# A minibinder on thiazole synthase: the interface, edit by edit

The surface covered on thiazole synthase, from Pseudomonadota, is a patch of beta strands and adjoining loops where hydrophobic side chains lie among glutamates and arginines. An 85-residue minibinder rests on it, mainly through its first and third helices. All structures and outcomes here are computed, with effects on binding inferred from modelled complexes rather than measured.

Target sequence: MAQTECGTFARVAGLTPLRGGSSIAGMLIQVNGVPREVPEQMTVLALLADLGWAERRVAVERNGEIVPRSTHGEVMVAAGDRLEIIQAVGGG

Starting binder: DERAEYLKRAIKTFKRIYKYLKKKFRNSKGPSSKKSRRKRKKIKIFKRLLFLAQRKLKYGGGDEEVLKEIEKIIEILTEIVLELL

The predicted pose of the binder on its target:
């Protein structure tokens, strides 16, 4: 058993004594082939906001299935998900 | 090269999206409404552009001009997806 602050109530809230730890139990996903750690209970829309792309016109595919734009706020990201996010970069 | 890698991933993603679009809009009943015909036309355009982008990436040799052309195609494909879905 680790001798860190594991006996504190903060552990229930997902806080850990590990310095590399997150404020919650993070989950690992891939975005365009790049590993990324994100909080649990995250929608696709929230992920786009975290990436700074909430206002962008993007196509999103999750695990080989298209995520229609209208469902970005409903579809949840899960540990191990593979996301391909493609934005319309032209049109200036 | 990060740009070429992004374009490769985008093209692979659009190939999967094309399969989904083809299935989703094939289930239109009989002779279609004007909306359904317009959607199927967009899917045909999507297929042609996707094929073109794939060939340009494969045979274009990484040339800057070719990469720019592929990027323009990717933009159009993205807009078609957003319009249909």

Helix 1 of the binder runs across target residues N32, E84, I86, E61 and I66, while helix 3 meets R57, R69, Q87 and A88. Each variant makes one edit to the template, the best design so far, and is compared with it.

## The acidic patch and the arginine edge

R16H, in helix 1, is expected to reduce affinity. The arginine forms a salt bridge with target E61, whereas histidine hydrogen-bonds to it and touches target G64. The pose also shifts, breaking the salt bridge from binder E79 to target R57 and bringing binder K12 near the like-charged target R82. This wider disturbance may matter more than the local exchange, and the template keeps R16.

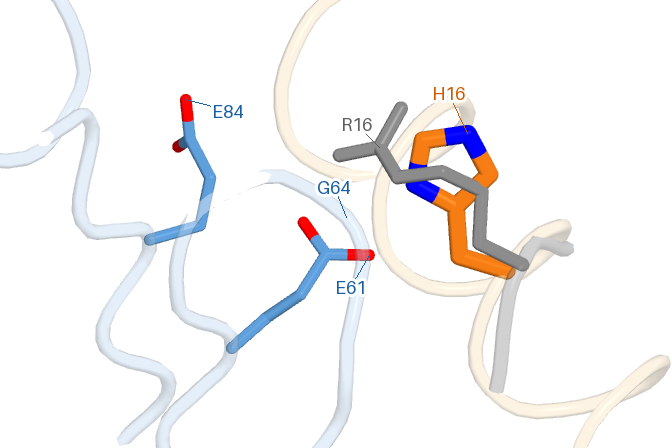
R16H beside E61, G64 and E84, with the old side chain in gray, the new one in orange and target residues in blue. In every panel, a dashed line is a polar contact in that particular model; only those that persist from model to model count as bonds in the text.

For L82W, in helix 3, the predicted effect is positive. Leucine lies against target R57 and R69; tryptophan keeps that packing, reaches target V58 and adds a hydrogen bond with R69 involving backbone. Binder F14 and V81 also gain contact with target A59. A broad aromatic ring suits arginine neighbours and probably fills this site more fully. The edit enters the template.

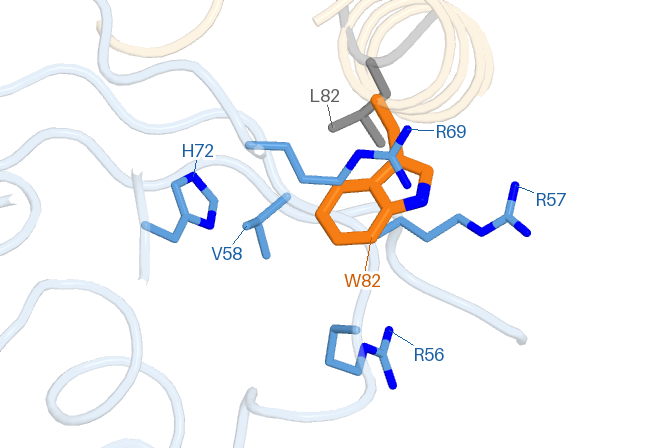
L82W among target residues R57, V58 and R69.

E75W, earlier in helix 3, is expected to lower affinity. Both side chains touch only target A88, so the ring finds no new partner, while binder L85 loses its contacts with target I66 and R69. The bulk may unsettle the end of the helix, and E75 stays.

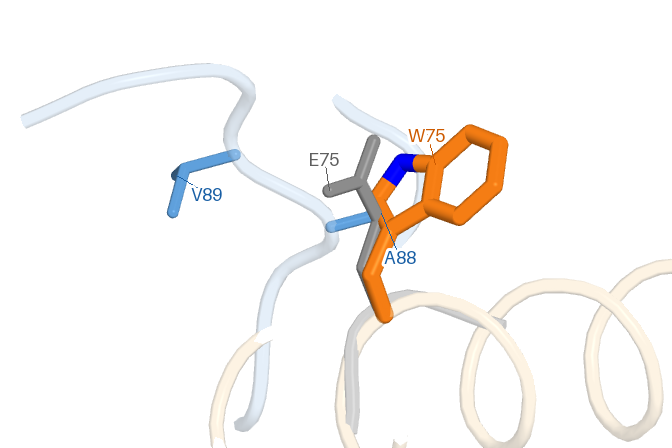
E75W next to target A88 and V89.

## The central strands

T13E, in helix 1, has a strongly negative predicted effect. Threonine sits against target E61 and I86, but with glutamate the complex cannot be modelled reliably. A longer side chain probably does not fit, and its charge would also be unwelcome near target E61 and E84. Threonine is retained.

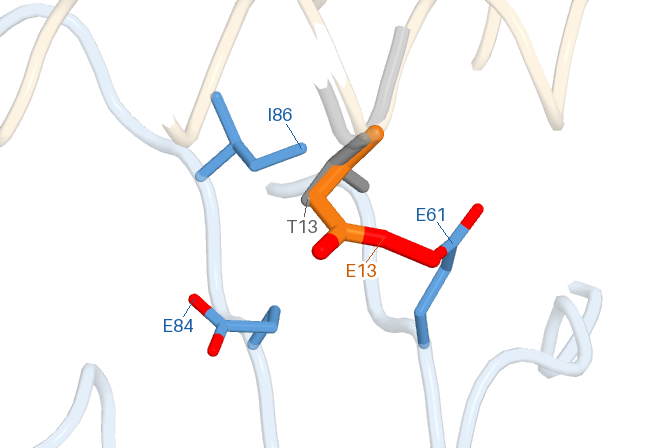
T13E with target E61, E84 and I86.

The neighbouring edit, F14A, is expected to enhance affinity. Phenylalanine touches target A59 and I86, while alanine makes no lasting contact. Around it, binder T13 trades its packing on target E61 and I86 for a hydrogen bond to E61, and binder I74 reaches I86. Removing the ring plausibly lets the helices settle better on the strands. The template now carries F14A and L82W.

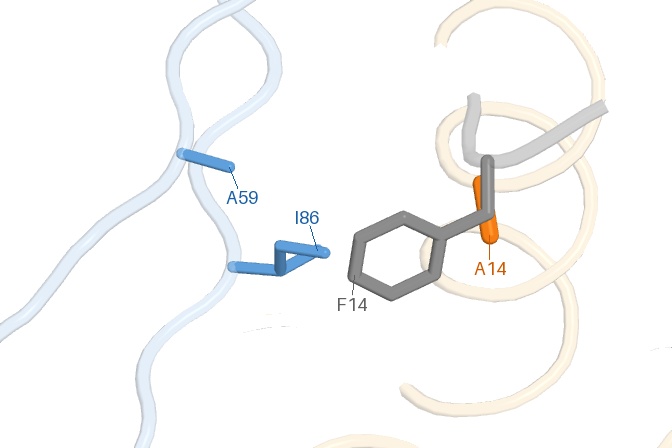
F14A near target A59 and I86.

A10Q, a turn earlier, is expected to reduce affinity sharply. Glutamine keeps alanine's contact with target I86 and adds a hydrogen bond to the backbone of target I85. However, binder T13 loses its bond to E61, and binder I74 leaves I86. The longer polar side chain seems to crowd this hydrophobic spot, so alanine remains.

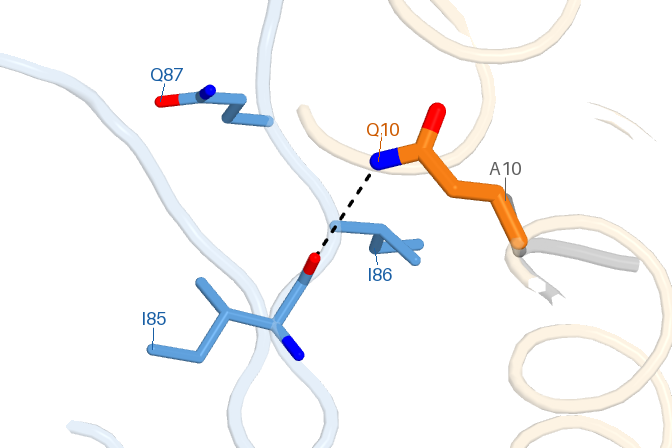
A10Q against target I85, I86 and Q87.

With T78V, in helix 3, predicted affinity is essentially unchanged. Valine preserves threonine's packing on target V58, Q87 and A88 and adds R57 and I86, while binder I74 and V81 lose contacts. The two side chains have similar shapes, which suggests that the hydroxyl is dispensable. The template keeps T78.

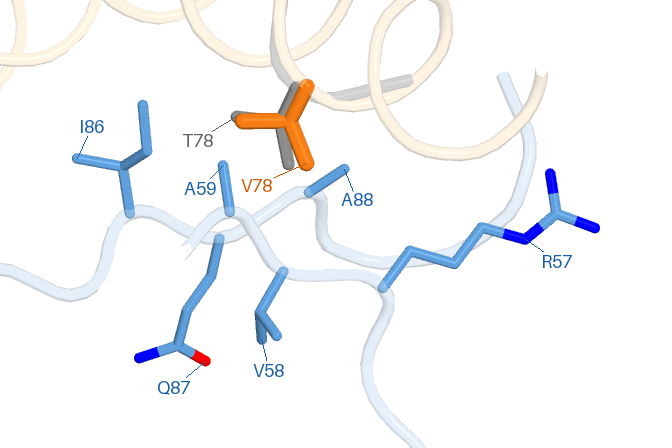
T78V surrounded by target R57, V58, I86, Q87 and A88.

For A10N the predicted effect is negative. Asparagine touches target I86 as alanine does, but binder T13 again loses its bond to E61 and binder I74 its contact with I86. Both amides thus appear to suit this position less well than a methyl group, and A10 stays.

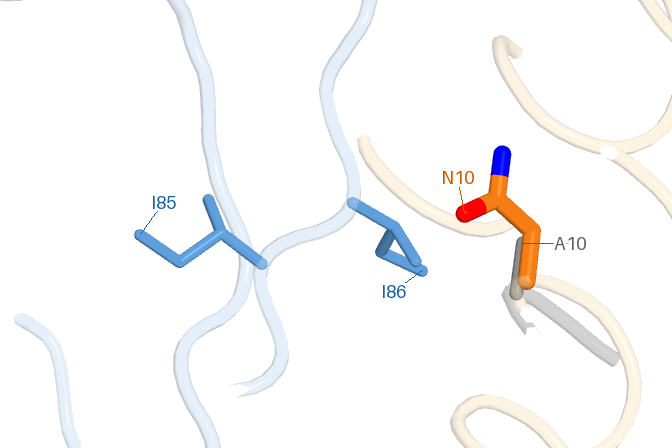
A10N beside target I85 and I86.

## Around the rim and back to I86

W82Y is expected to cause a large drop in affinity. Tyrosine retains the packing on target R57 and R69 and the hydrogen bond with R69, but misses V58, as leucine did. The bond from binder T13 to target E61 also disappears. Tryptophan's reach seems to count for more than aromatic character alone, and it is kept.

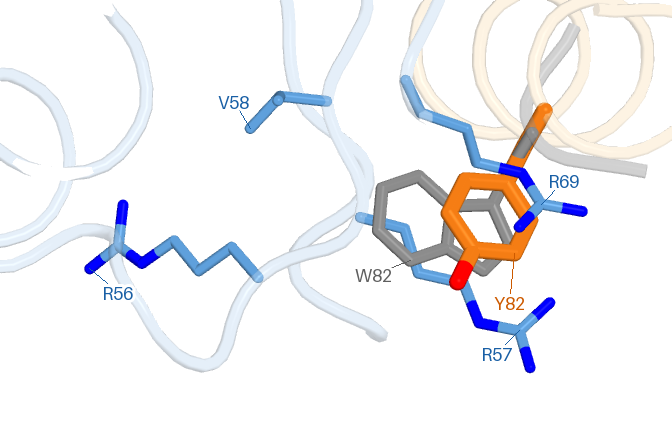
W82Y with target R57, V58 and R69.

Y20K, further along helix 1, has a negative predicted effect. Tyrosine rests on target I66; lysine also touches it, reaches E65 and hydrogen-bonds to the backbone of G64. Meanwhile binder T13 loses its bond to target E61, and binder W82 leaves target V58. A flexible chain may support the pose less well than a flat ring, so Y20 remains.

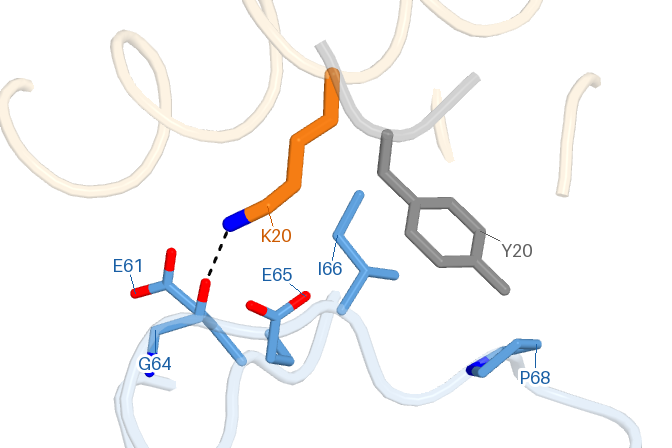
Y20K near target G64, E65 and I66.

A steep loss of affinity is predicted for I74F, in helix 3. Both side chains contact only target I86, but with the ring present, binder T13 loses its bond to target E61 and binder E79 leaves target A88. Phenylalanine may overfill the space, and the edit is dropped.

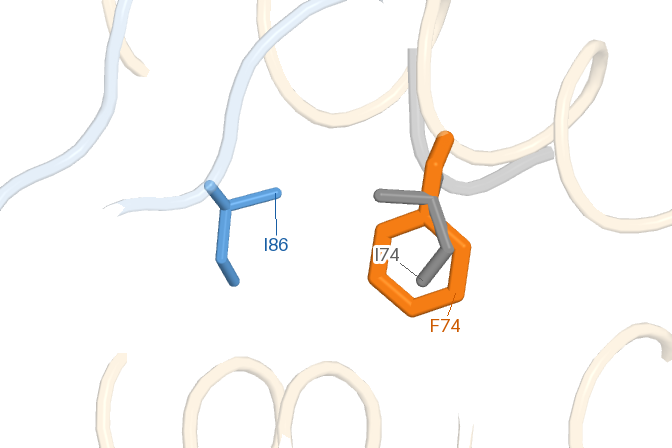
I74F against target I86.

T13N is expected to reduce affinity greatly. In this template, threonine hydrogen-bonds to target E61 and touches E84; with asparagine, no dependable binding arrangement emerges. Since even a modest, uncharged replacement has this effect, threonine's compact, branched shape is probably important. It stays.

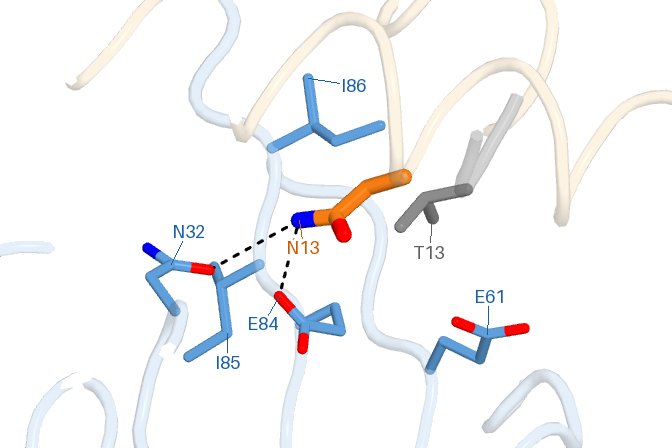
T13N amid target E61, E84 and I86.

The predicted effect of L85F, at the binder's C-terminus, is strongly negative. Leucine touches target P68, and phenylalanine adds I66. That local gain comes with the loss of the T13 bond to target E61, the I74 contact with target I86 and the W82 contact with target V58. The ring may lever the binder away from its central contacts, so L85 is retained.

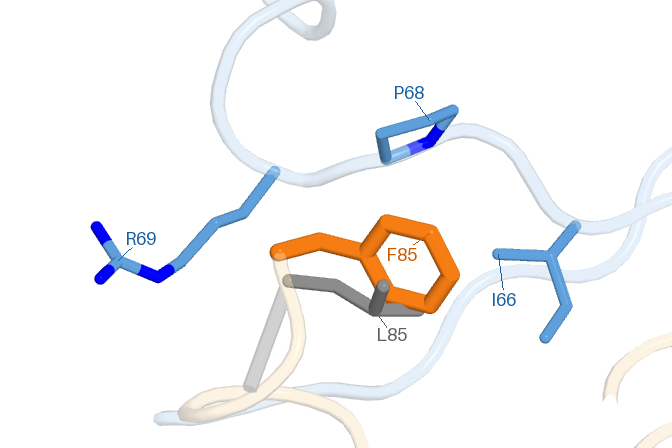
L85F beside target I66, P68 and R69.

## The E61 region and the strand leading to A88

R16N leaves expected affinity about the same. Asparagine replaces the salt bridge to target E61 with a hydrogen bond and gives up the contact with G64, with no losses elsewhere. The charge therefore seems optional, in keeping with a pose shift as the problem for histidine, although that edit was made on an earlier template. R16 stays.

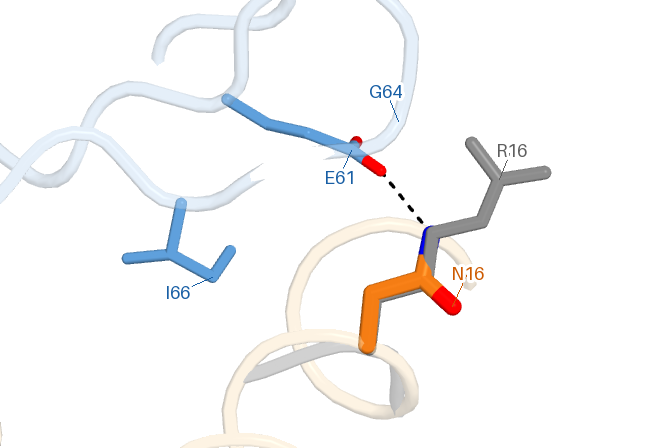
R16N with target E61, G64 and I66.

For T13Y, the predicted effect is severely negative. Threonine's contacts with target E61 and E84 give way to a complex too uncertain to interpret. As with glutamate and asparagine, a poor fit in a tight space is the likely reason, and the template is unchanged.

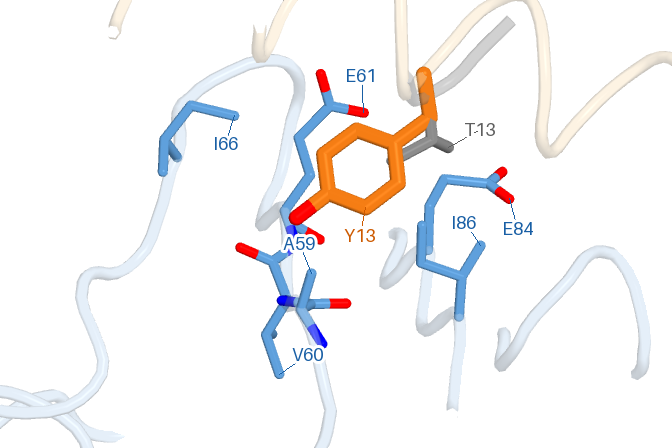
T13Y among target A59, E61, I66, E84 and I86.

E75K has a roughly neutral predicted effect. Lysine touches target A88 just as glutamate does, and the other contacts hold. This position appears indifferent to the sign of the charge, which points to bulk or rigidity as tryptophan's drawback. Glutamate is kept.

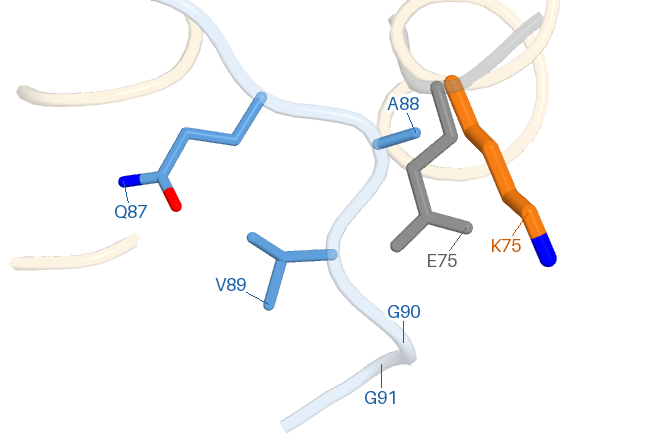
E75K alongside target Q87, A88, V89 and G90.

T78W is expected to reduce affinity substantially. Tryptophan keeps threonine's contacts with target Q87 and A88, exchanges V58 for A59 and I86, and hydrogen-bonds to the I86 backbone. Yet binder R9 loses its bond to the backbone of target N32, and binder I74 and E79 lose packing. A site that accepts threonine or valine is probably too small for this ring, and T78 remains.

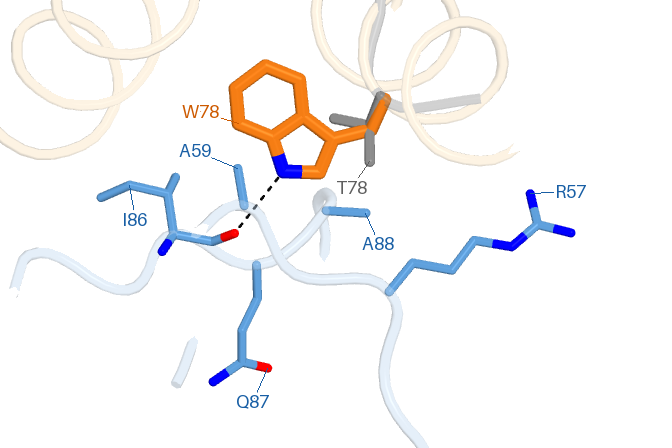
T78W near target A59, I86, Q87 and A88, with the old binder overlaid on the new pose.

## The resulting design

The best design combines F14A and L82W. Its interface is modelled with confidence, and its predicted binding is far better than that of the starting binder.

Final binder: DERAEYLKRAIKTAKRIYKYLKKKFRNSKGPSSKKSRRKRKKIKIFKRLLFLAQRKLKYGGGDEEVLKEIEKIIEILTEIVWELL

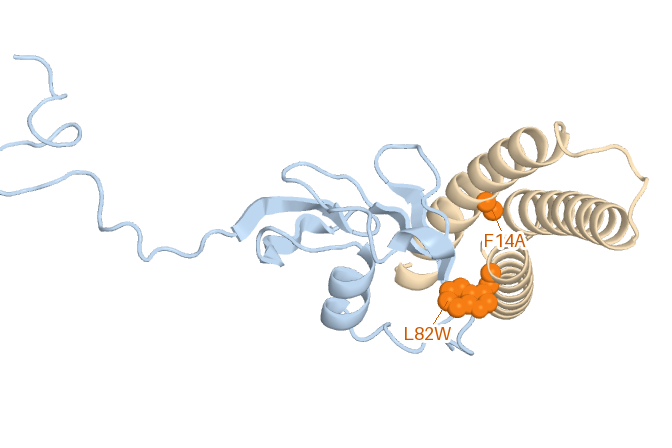
The whole final complex, with the target in pale blue, the binder in pale orange and the side chains changed from the start as orange spheres.

## What this target wants

Over the central strands, the predictions favor compact binder side chains: alanine at 10 and 14, threonine at 13, isoleucine at 74, and threonine or valine at 78. The hydrogen bond from binder T13 to target E61 is worth watching, since every variant that loses it is predicted to bind less well.

Larger binder residues are favored toward the edges, with W82 spanning target R57, V58 and R69, and Y20 joining I17 on target I66. Binder R9 and E79 supply salt bridges to target E84 and R57, though neither is tested by an edit. Position 16 accepts arginine or asparagine facing target E61, and position 75 accepts either glutamate or lysine.

The predictions argue against replacing binder T13 or W82, putting amides at 10, and placing aromatic rings at 14, 74, 75, 78 or 85. Above all, they favor side chains that preserve the seating of both helices over those that gain a local contact at its expense.